Minibinder variants against the bacterial ribonuclease P protein component

The target was the protein component of bacterial ribonuclease P.

Target sequence: MRKRADFLACNKGRRQPMPGFVLLVRDRKDGDPAMRLGITVTKKIGGAVVRNRMKRRFRALARTILPQSGVTGADHVLIGRSDGIERDFSALTRELEKALVRVKAPPSEQELRQNQRRDQPKRPGKRR

Starting binder sequence: MKELKRGEDYEVLRRREDDSVIDIVVVVKKSALKKFERLVERIARREGLEAFLEVYPLSSKYYRVIISAWPAKDFEYVDL

All structures and changes in binding described here were predicted by computation, and none was measured.

The first variant changed binder serine 68, in the fourth strand, to threonine. The serine had only grazed target Arg15. The binder bearing threonine was predicted to stick to the target better than the starting design. Thr68 formed a hydrogen bond with that arginine, perhaps because its branched side chain suited the strand and held the hydroxyl in place. This variant became the parent.

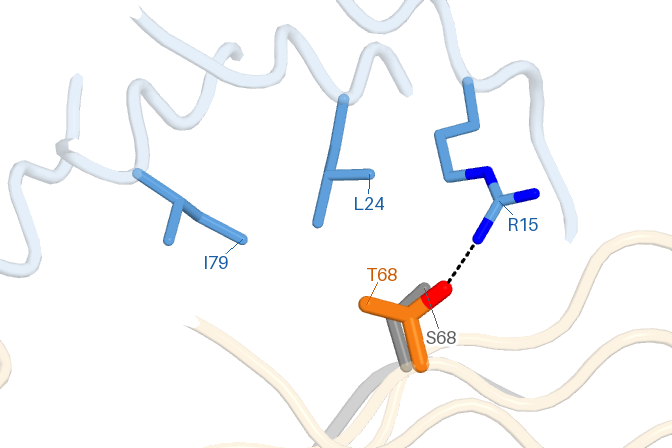
Serine 68 to threonine, with the old side chain in gray, the new one in orange and target Arg15, Leu24 and Ile79 in blue. Throughout, dashed lines are the polar contacts of just the one model drawn; the text counts only contacts that most of the models share.

Leucine 80, at the binder's C terminus, was changed to tyrosine. It had rested against target Met35, Leu37, Arg63 and Leu66. According to the prediction, the variant bound no differently from the parent. Tyrosine kept those contacts, reached target Pro67 and hydrogen bonded to the Met35 backbone, but leucine apparently covered this largely hydrophobic patch well enough. Leucine stayed.

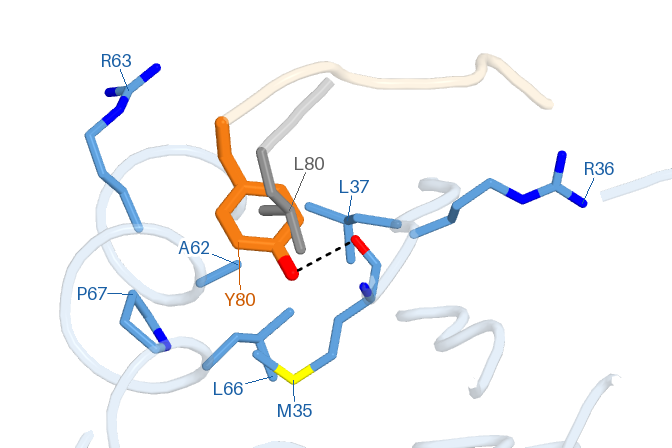
Leucine 80 to tyrosine, among target Met35, Leu37, Arg63, Leu66 and Pro67.

Binder aspartate 79, a loop residue whose backbone hydrogen bonded to target Arg63, was changed to glutamine. The modelled interface bound no differently, and the parent was kept. The bond to Arg63 survived, as expected of a main-chain contact. Elsewhere, binder Arg64 gained a hydrogen bond to the backbone of target Asn115, while binder Thr68 lost its bond to target Arg15.

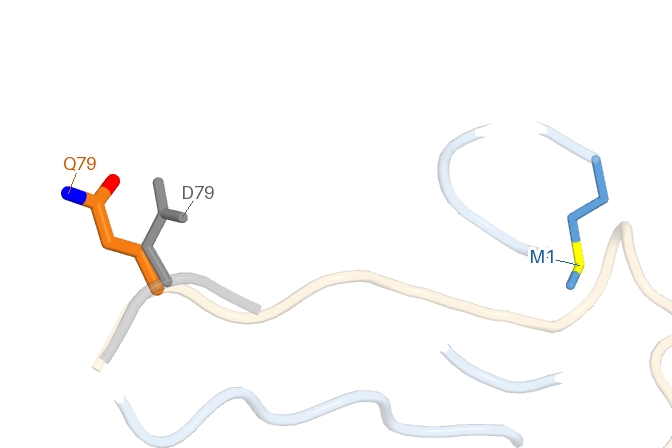
Aspartate 79 to glutamine, shown with target Met1.

In the binder's fifth strand, tyrosine 77, which lay against target Arg2, was changed to arginine. Predicted binding was preserved. The arginine only brushed target Leu37 and Gly38, and contacts elsewhere came and went, possibly cancelling out. The mutation was not carried forward.

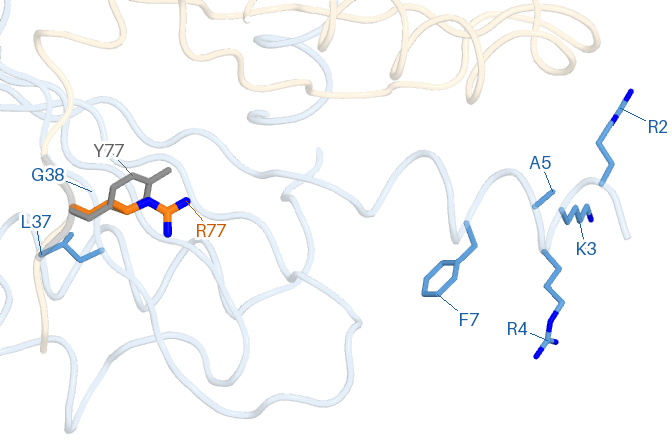
Tyrosine 77 to arginine, with target Arg2, Phe7, Leu37 and Gly38.

The same binder tyrosine 77 was then changed to glutamine. The variant's computed affinity seemed about the same as the parent's. Glutamine made only glancing contact with target Arg36, Leu37 and Gly38. Together, the two substitutions suggested that the aromatic ring contributed little here. The parent kept its tyrosine.

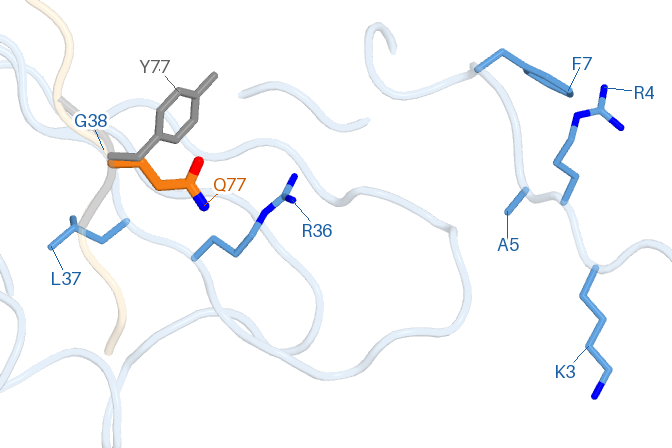
Tyrosine 77 to glutamine, with target Phe7, Arg36, Leu37 and Gly38.

Binder alanine 72, a loop residue with no persistent target contact, was changed to leucine. What followed for predicted binding was impairment. Leucine found no lasting partner either, and the binder shifted on the target, suggesting that the extra bulk was hard to accommodate. Alanine was retained.

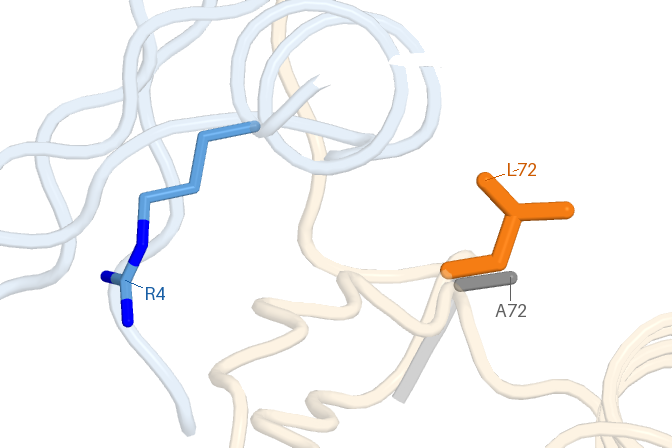
Alanine 72 to leucine, shown with target Arg4.

Glutamate 54, in the binder's third strand, was changed to glutamine. It had lain against target Arg14 and Arg15, making a salt bridge to Arg15 and a hydrogen bond to its backbone. The binder bearing glutamine was predicted to stick about as well as the parent. Of those contacts, only packing against Arg15 remained. Gains elsewhere, including a salt bridge from binder Lys30 to target Asp6, may have compensated. Glutamate stayed.

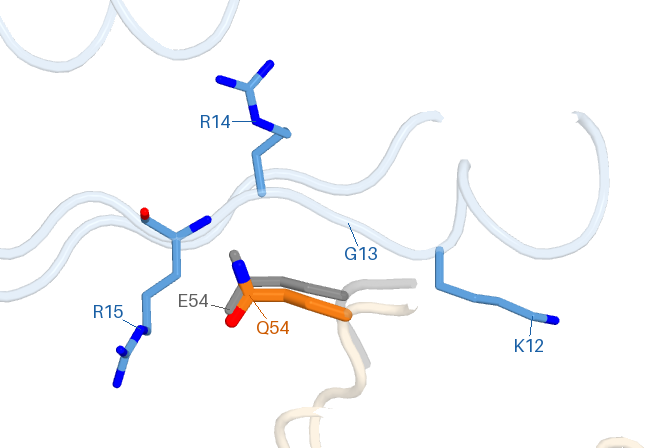
Glutamate 54 to glutamine, beside target Lys12, Gly13, Arg14 and Arg15.

Binder serine 20 was changed to glycine. This loop residue had lightly touched target Thr42, Ile79, Gly80 and Arg81. According to the prediction, the variant bound far better than the parent. Glycine itself only skimmed target Thr42 and Lys44, but neighboring binder Asp19 settled against target Ile45, and binder Arg14 gained a salt bridge to target Asp119. The binder's Glu17 salt bridge and Thr68 hydrogen bond were lost. Glycine's small size or backbone freedom probably let the loop seat better. This variant became the parent.

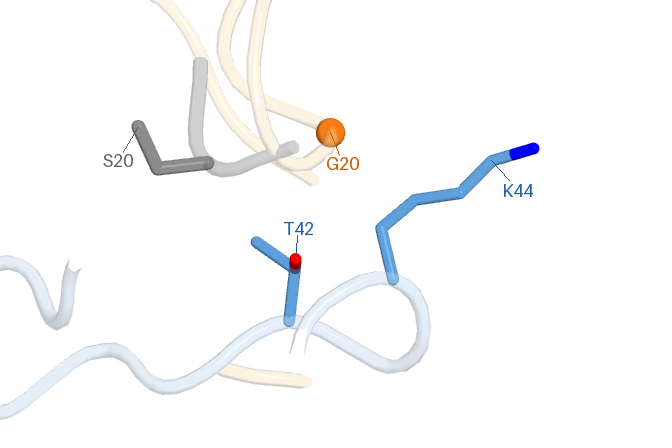
Serine 20 to glycine near target Thr42 and Lys44, with the old binder laid onto the new pose.

Binder glycine 20, with its light contact to target Thr42 and Lys44, was next changed to asparagine. The modelled interface bound far worse. Asparagine pressed against both residues, while the salt bridges from binder Arg14 to target Asp119 and from binder Glu37 to target Lys12 disappeared. Closer local contact seemed to cost fit elsewhere, and glycine was kept.

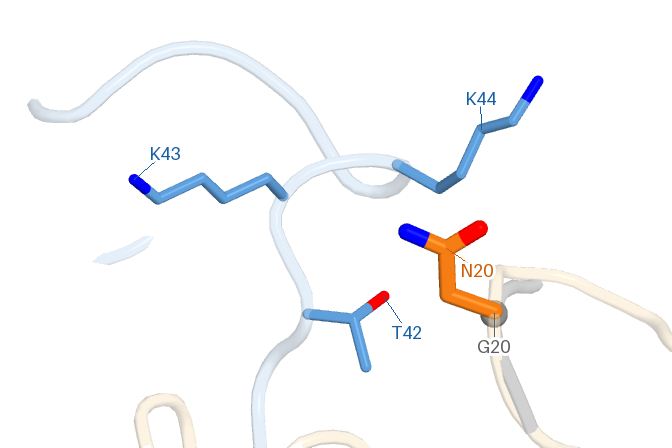
Glycine 20 to asparagine, beside target Thr42, Lys43 and Lys44.

Glutamate 50, in the binder's third strand, had no consistent target contact in the parent and was changed to leucine. Predicted binding was improved. Leucine packed against target Phe7, and the binder's first helix gained contacts with target Cys10 and Lys12, although binder Trp70 lost touch with target Val77. A hydrophobic side chain probably suited the phenyl ring better than a carboxylate had. This variant became the parent.

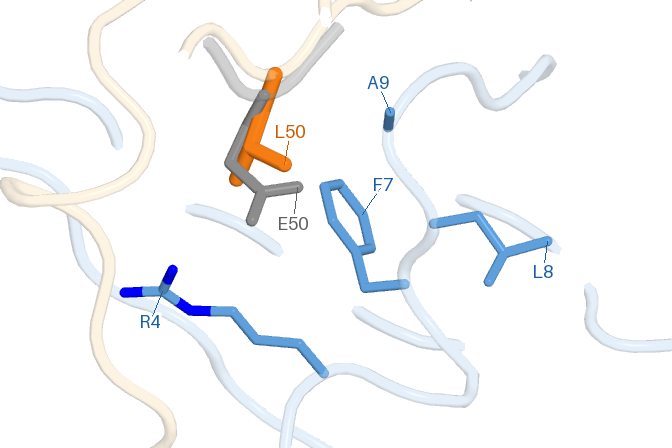
Glutamate 50 to leucine, with target Arg4, Phe7, Leu8 and Ala9.

On the same binder strand, phenylalanine 52 was changed to tyrosine. It had nestled among target Phe7, Asn11 through Arg14, Leu24 and Val25. The variant's computed affinity appeared lower than the parent's. Tyrosine kept Asn11 and Leu24 and reached target Arg26 and Val77, but lost the rest, and binder Trp70 came away from target Phe7. The added hydroxyl likely displaced the ring from a snug site. Phenylalanine stayed.

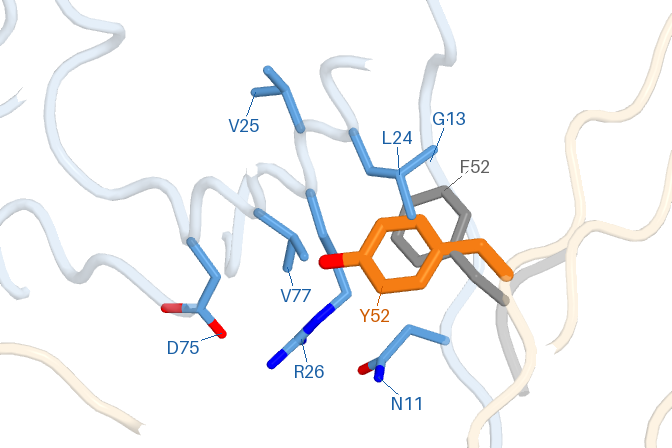
Phenylalanine 52 to tyrosine, among target Asn11, Leu24, Arg26 and Val77.

Binder lysine 73, in a loop near the likewise positive target Lys43, was changed to tryptophan. The predicted consequence for binding was severe impairment, and the mutation was dropped. The variant could not be placed reliably on the target, so no contacts explained the loss. Any relief of charge repulsion was apparently outweighed.

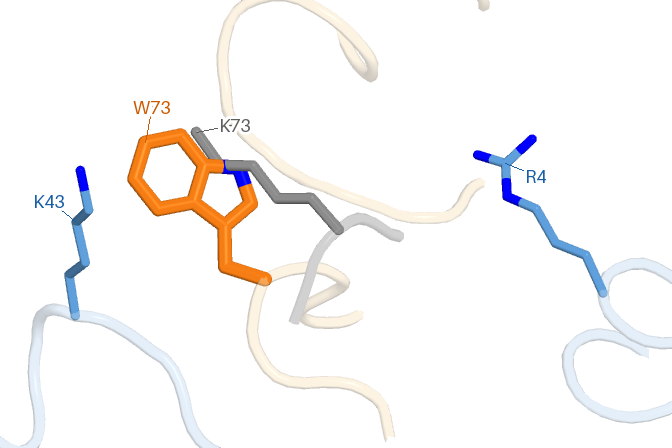
Lysine 73 to tryptophan, shown with target Arg4 and Lys43.

Valine 55, in the binder's third strand, just reached target Lys12 and was changed to alanine. The binder bearing alanine was expected to stick as well as the parent. Alanine made no stable target contact, which suggested that the valine's marginal one had mattered little. The parent was unchanged.

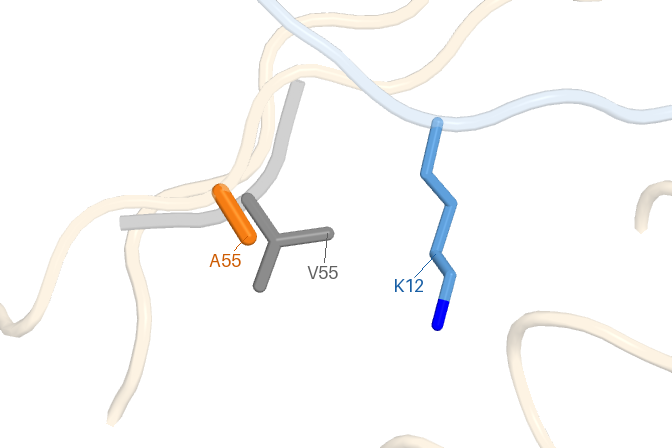
Valine 55 to alanine, shown with target Lys12.

Tryptophan 70, in the binder's fourth strand, was changed to valine. It had covered target Phe7, Leu24, Thr40 and Ile79 and hydrogen bonded to Thr40. According to the prediction, the variant bound worse than the parent. Valine kept only the packing with Thr40 and Ile79, and binder Phe52 slipped from target Lys12, Gly13 and Arg14 toward Val77. Valine was probably too small to span this surface, and it lacked the indole's hydrogen bond donor. Tryptophan was retained.

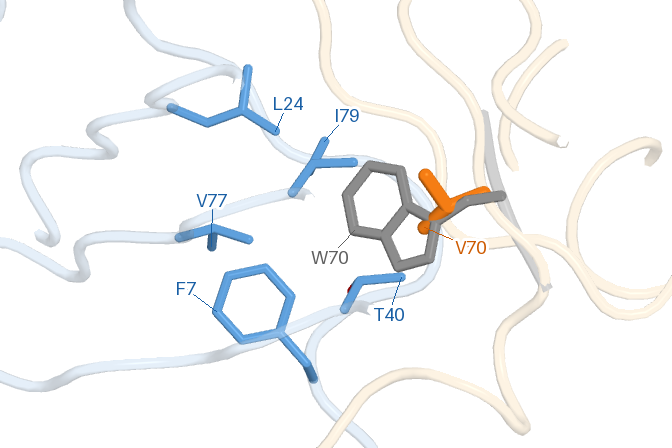
Tryptophan 70 to valine, among target Phe7, Leu24, Thr40, Val77 and Ile79.

Glutamate 76, in the binder's fifth strand, was changed to isoleucine. It had paired backbone to backbone with target Ile39 and formed a salt bridge with target Arg59. Computed binding was preserved. Isoleucine maintained the pairing and leaned on Ile39, so hydrophobic contact may have made up for the salt bridge. The mutation was not adopted.

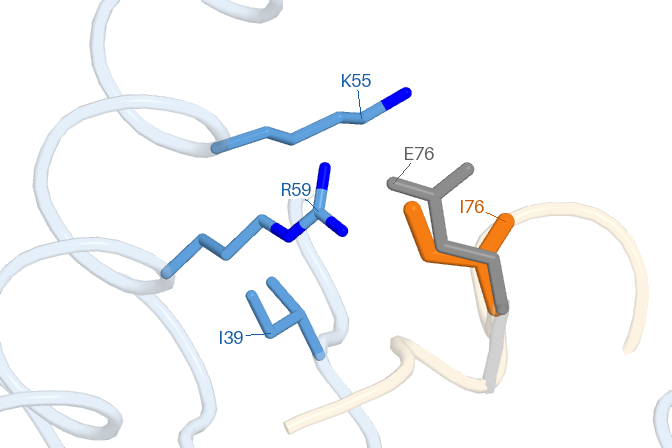
Glutamate 76 to isoleucine, with target Ile39, Lys55 and Arg59.

Binder glycine 20, still grazing target Thr42 and Lys44, was changed to tyrosine. The variant's predicted affinity was far lower than the parent's. No dependable bound structure emerged, so crowding of the loop was only an inference, though it agreed with the asparagine result. Glycine stayed.

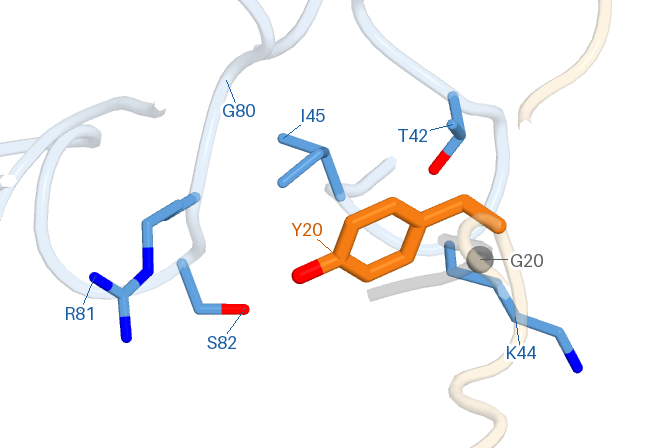
Glycine 20 to tyrosine, with the variant laid onto the parent's pose near target Thr42, Lys44, Ile45 and Ser82.

Binder alanine 72, whose backbone by now hydrogen bonded to target Arg4, was changed to phenylalanine. What followed was a large impairment of predicted binding. The new residue lay against Arg4, but the binder moved and its first helix lost contacts with target Ala9, Cys10 and Lys12. As with leucine, bulk here seemed to push the binder out of position. Alanine was kept.

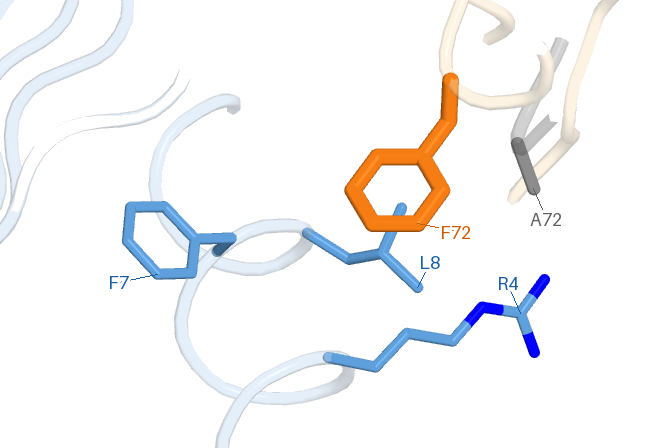
Alanine 72 to phenylalanine, with target Arg4, Phe7 and Leu8.

Binder glycine 20, in its loop beside target Thr42 and Lys44, was changed to glutamate. The binder bearing glutamate was predicted to stick far worse than the parent. Glutamate contacted target Ile45 and Arg81 and hydrogen bonded to the side chain and backbone of target Ser82. Binder Asp19 lost its own hold on Ile45, Arg81 and the Ser82 backbone, so the new residue apparently displaced its neighbor. The parent was retained.

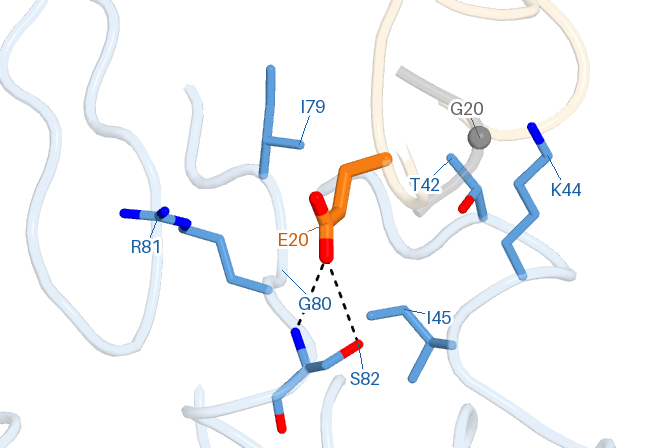
Glycine 20 to glutamate, among target Thr42, Lys44, Ile45, Arg81 and Ser82.

The best design of the series carried serine 68 to threonine, serine 20 to glycine and glutamate 50 to leucine. It was predicted to bind far better than the starting design. Its interface was modelled with confidence and included the hydrogen bond from binder Thr68 to target Arg15.

Final binder sequence: MKELKRGEDYEVLRRREDDGVIDIVVVVKKSALKKFERLVERIARREGLLAFLEVYPLSSKYYRVIITAWPAKDFEYVDL

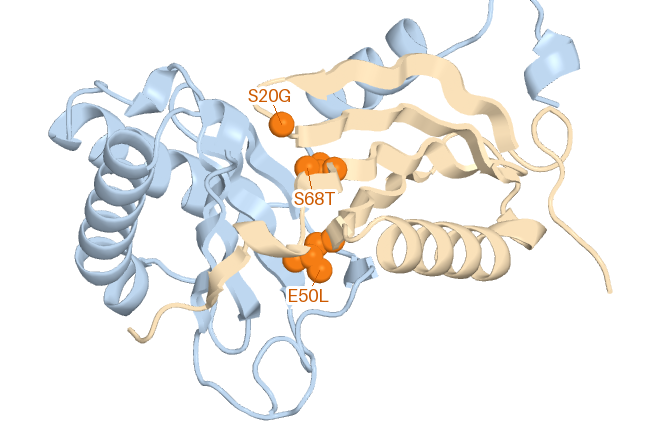
The whole final complex, with the target in pale blue, the binder in pale orange and the side chains that differ from the start as orange spheres.

Overall, the predictions favored a binder that laid hydrophobic side chains over target Phe7, Leu24 and Ile79. On the binder, this meant phenylalanine without an added hydroxyl at 52, the large ring of tryptophan at 70 and leucine at 50, with threonine at 68 supplying a nearby hydrogen bond. Backbone pairing flanked these contacts, joining binder Ala51 and Leu53 to target Ala9, Asn11 and Gly13, and binder Glu76 and Val78 to target Ile39 and Leu37.

In the binder's loops, the predictions favored glycine at 20, leaving Asp19 room to engage target Ile45, Arg81 and Ser82, and a small residue such as alanine at 72. They disfavored every larger side chain tried at those two positions, as well as tryptophan at 73. Binder positions 54, 55, 76, 77, 79 and 80 tolerated the substitutions tried, with no predicted gain even where contacts were added.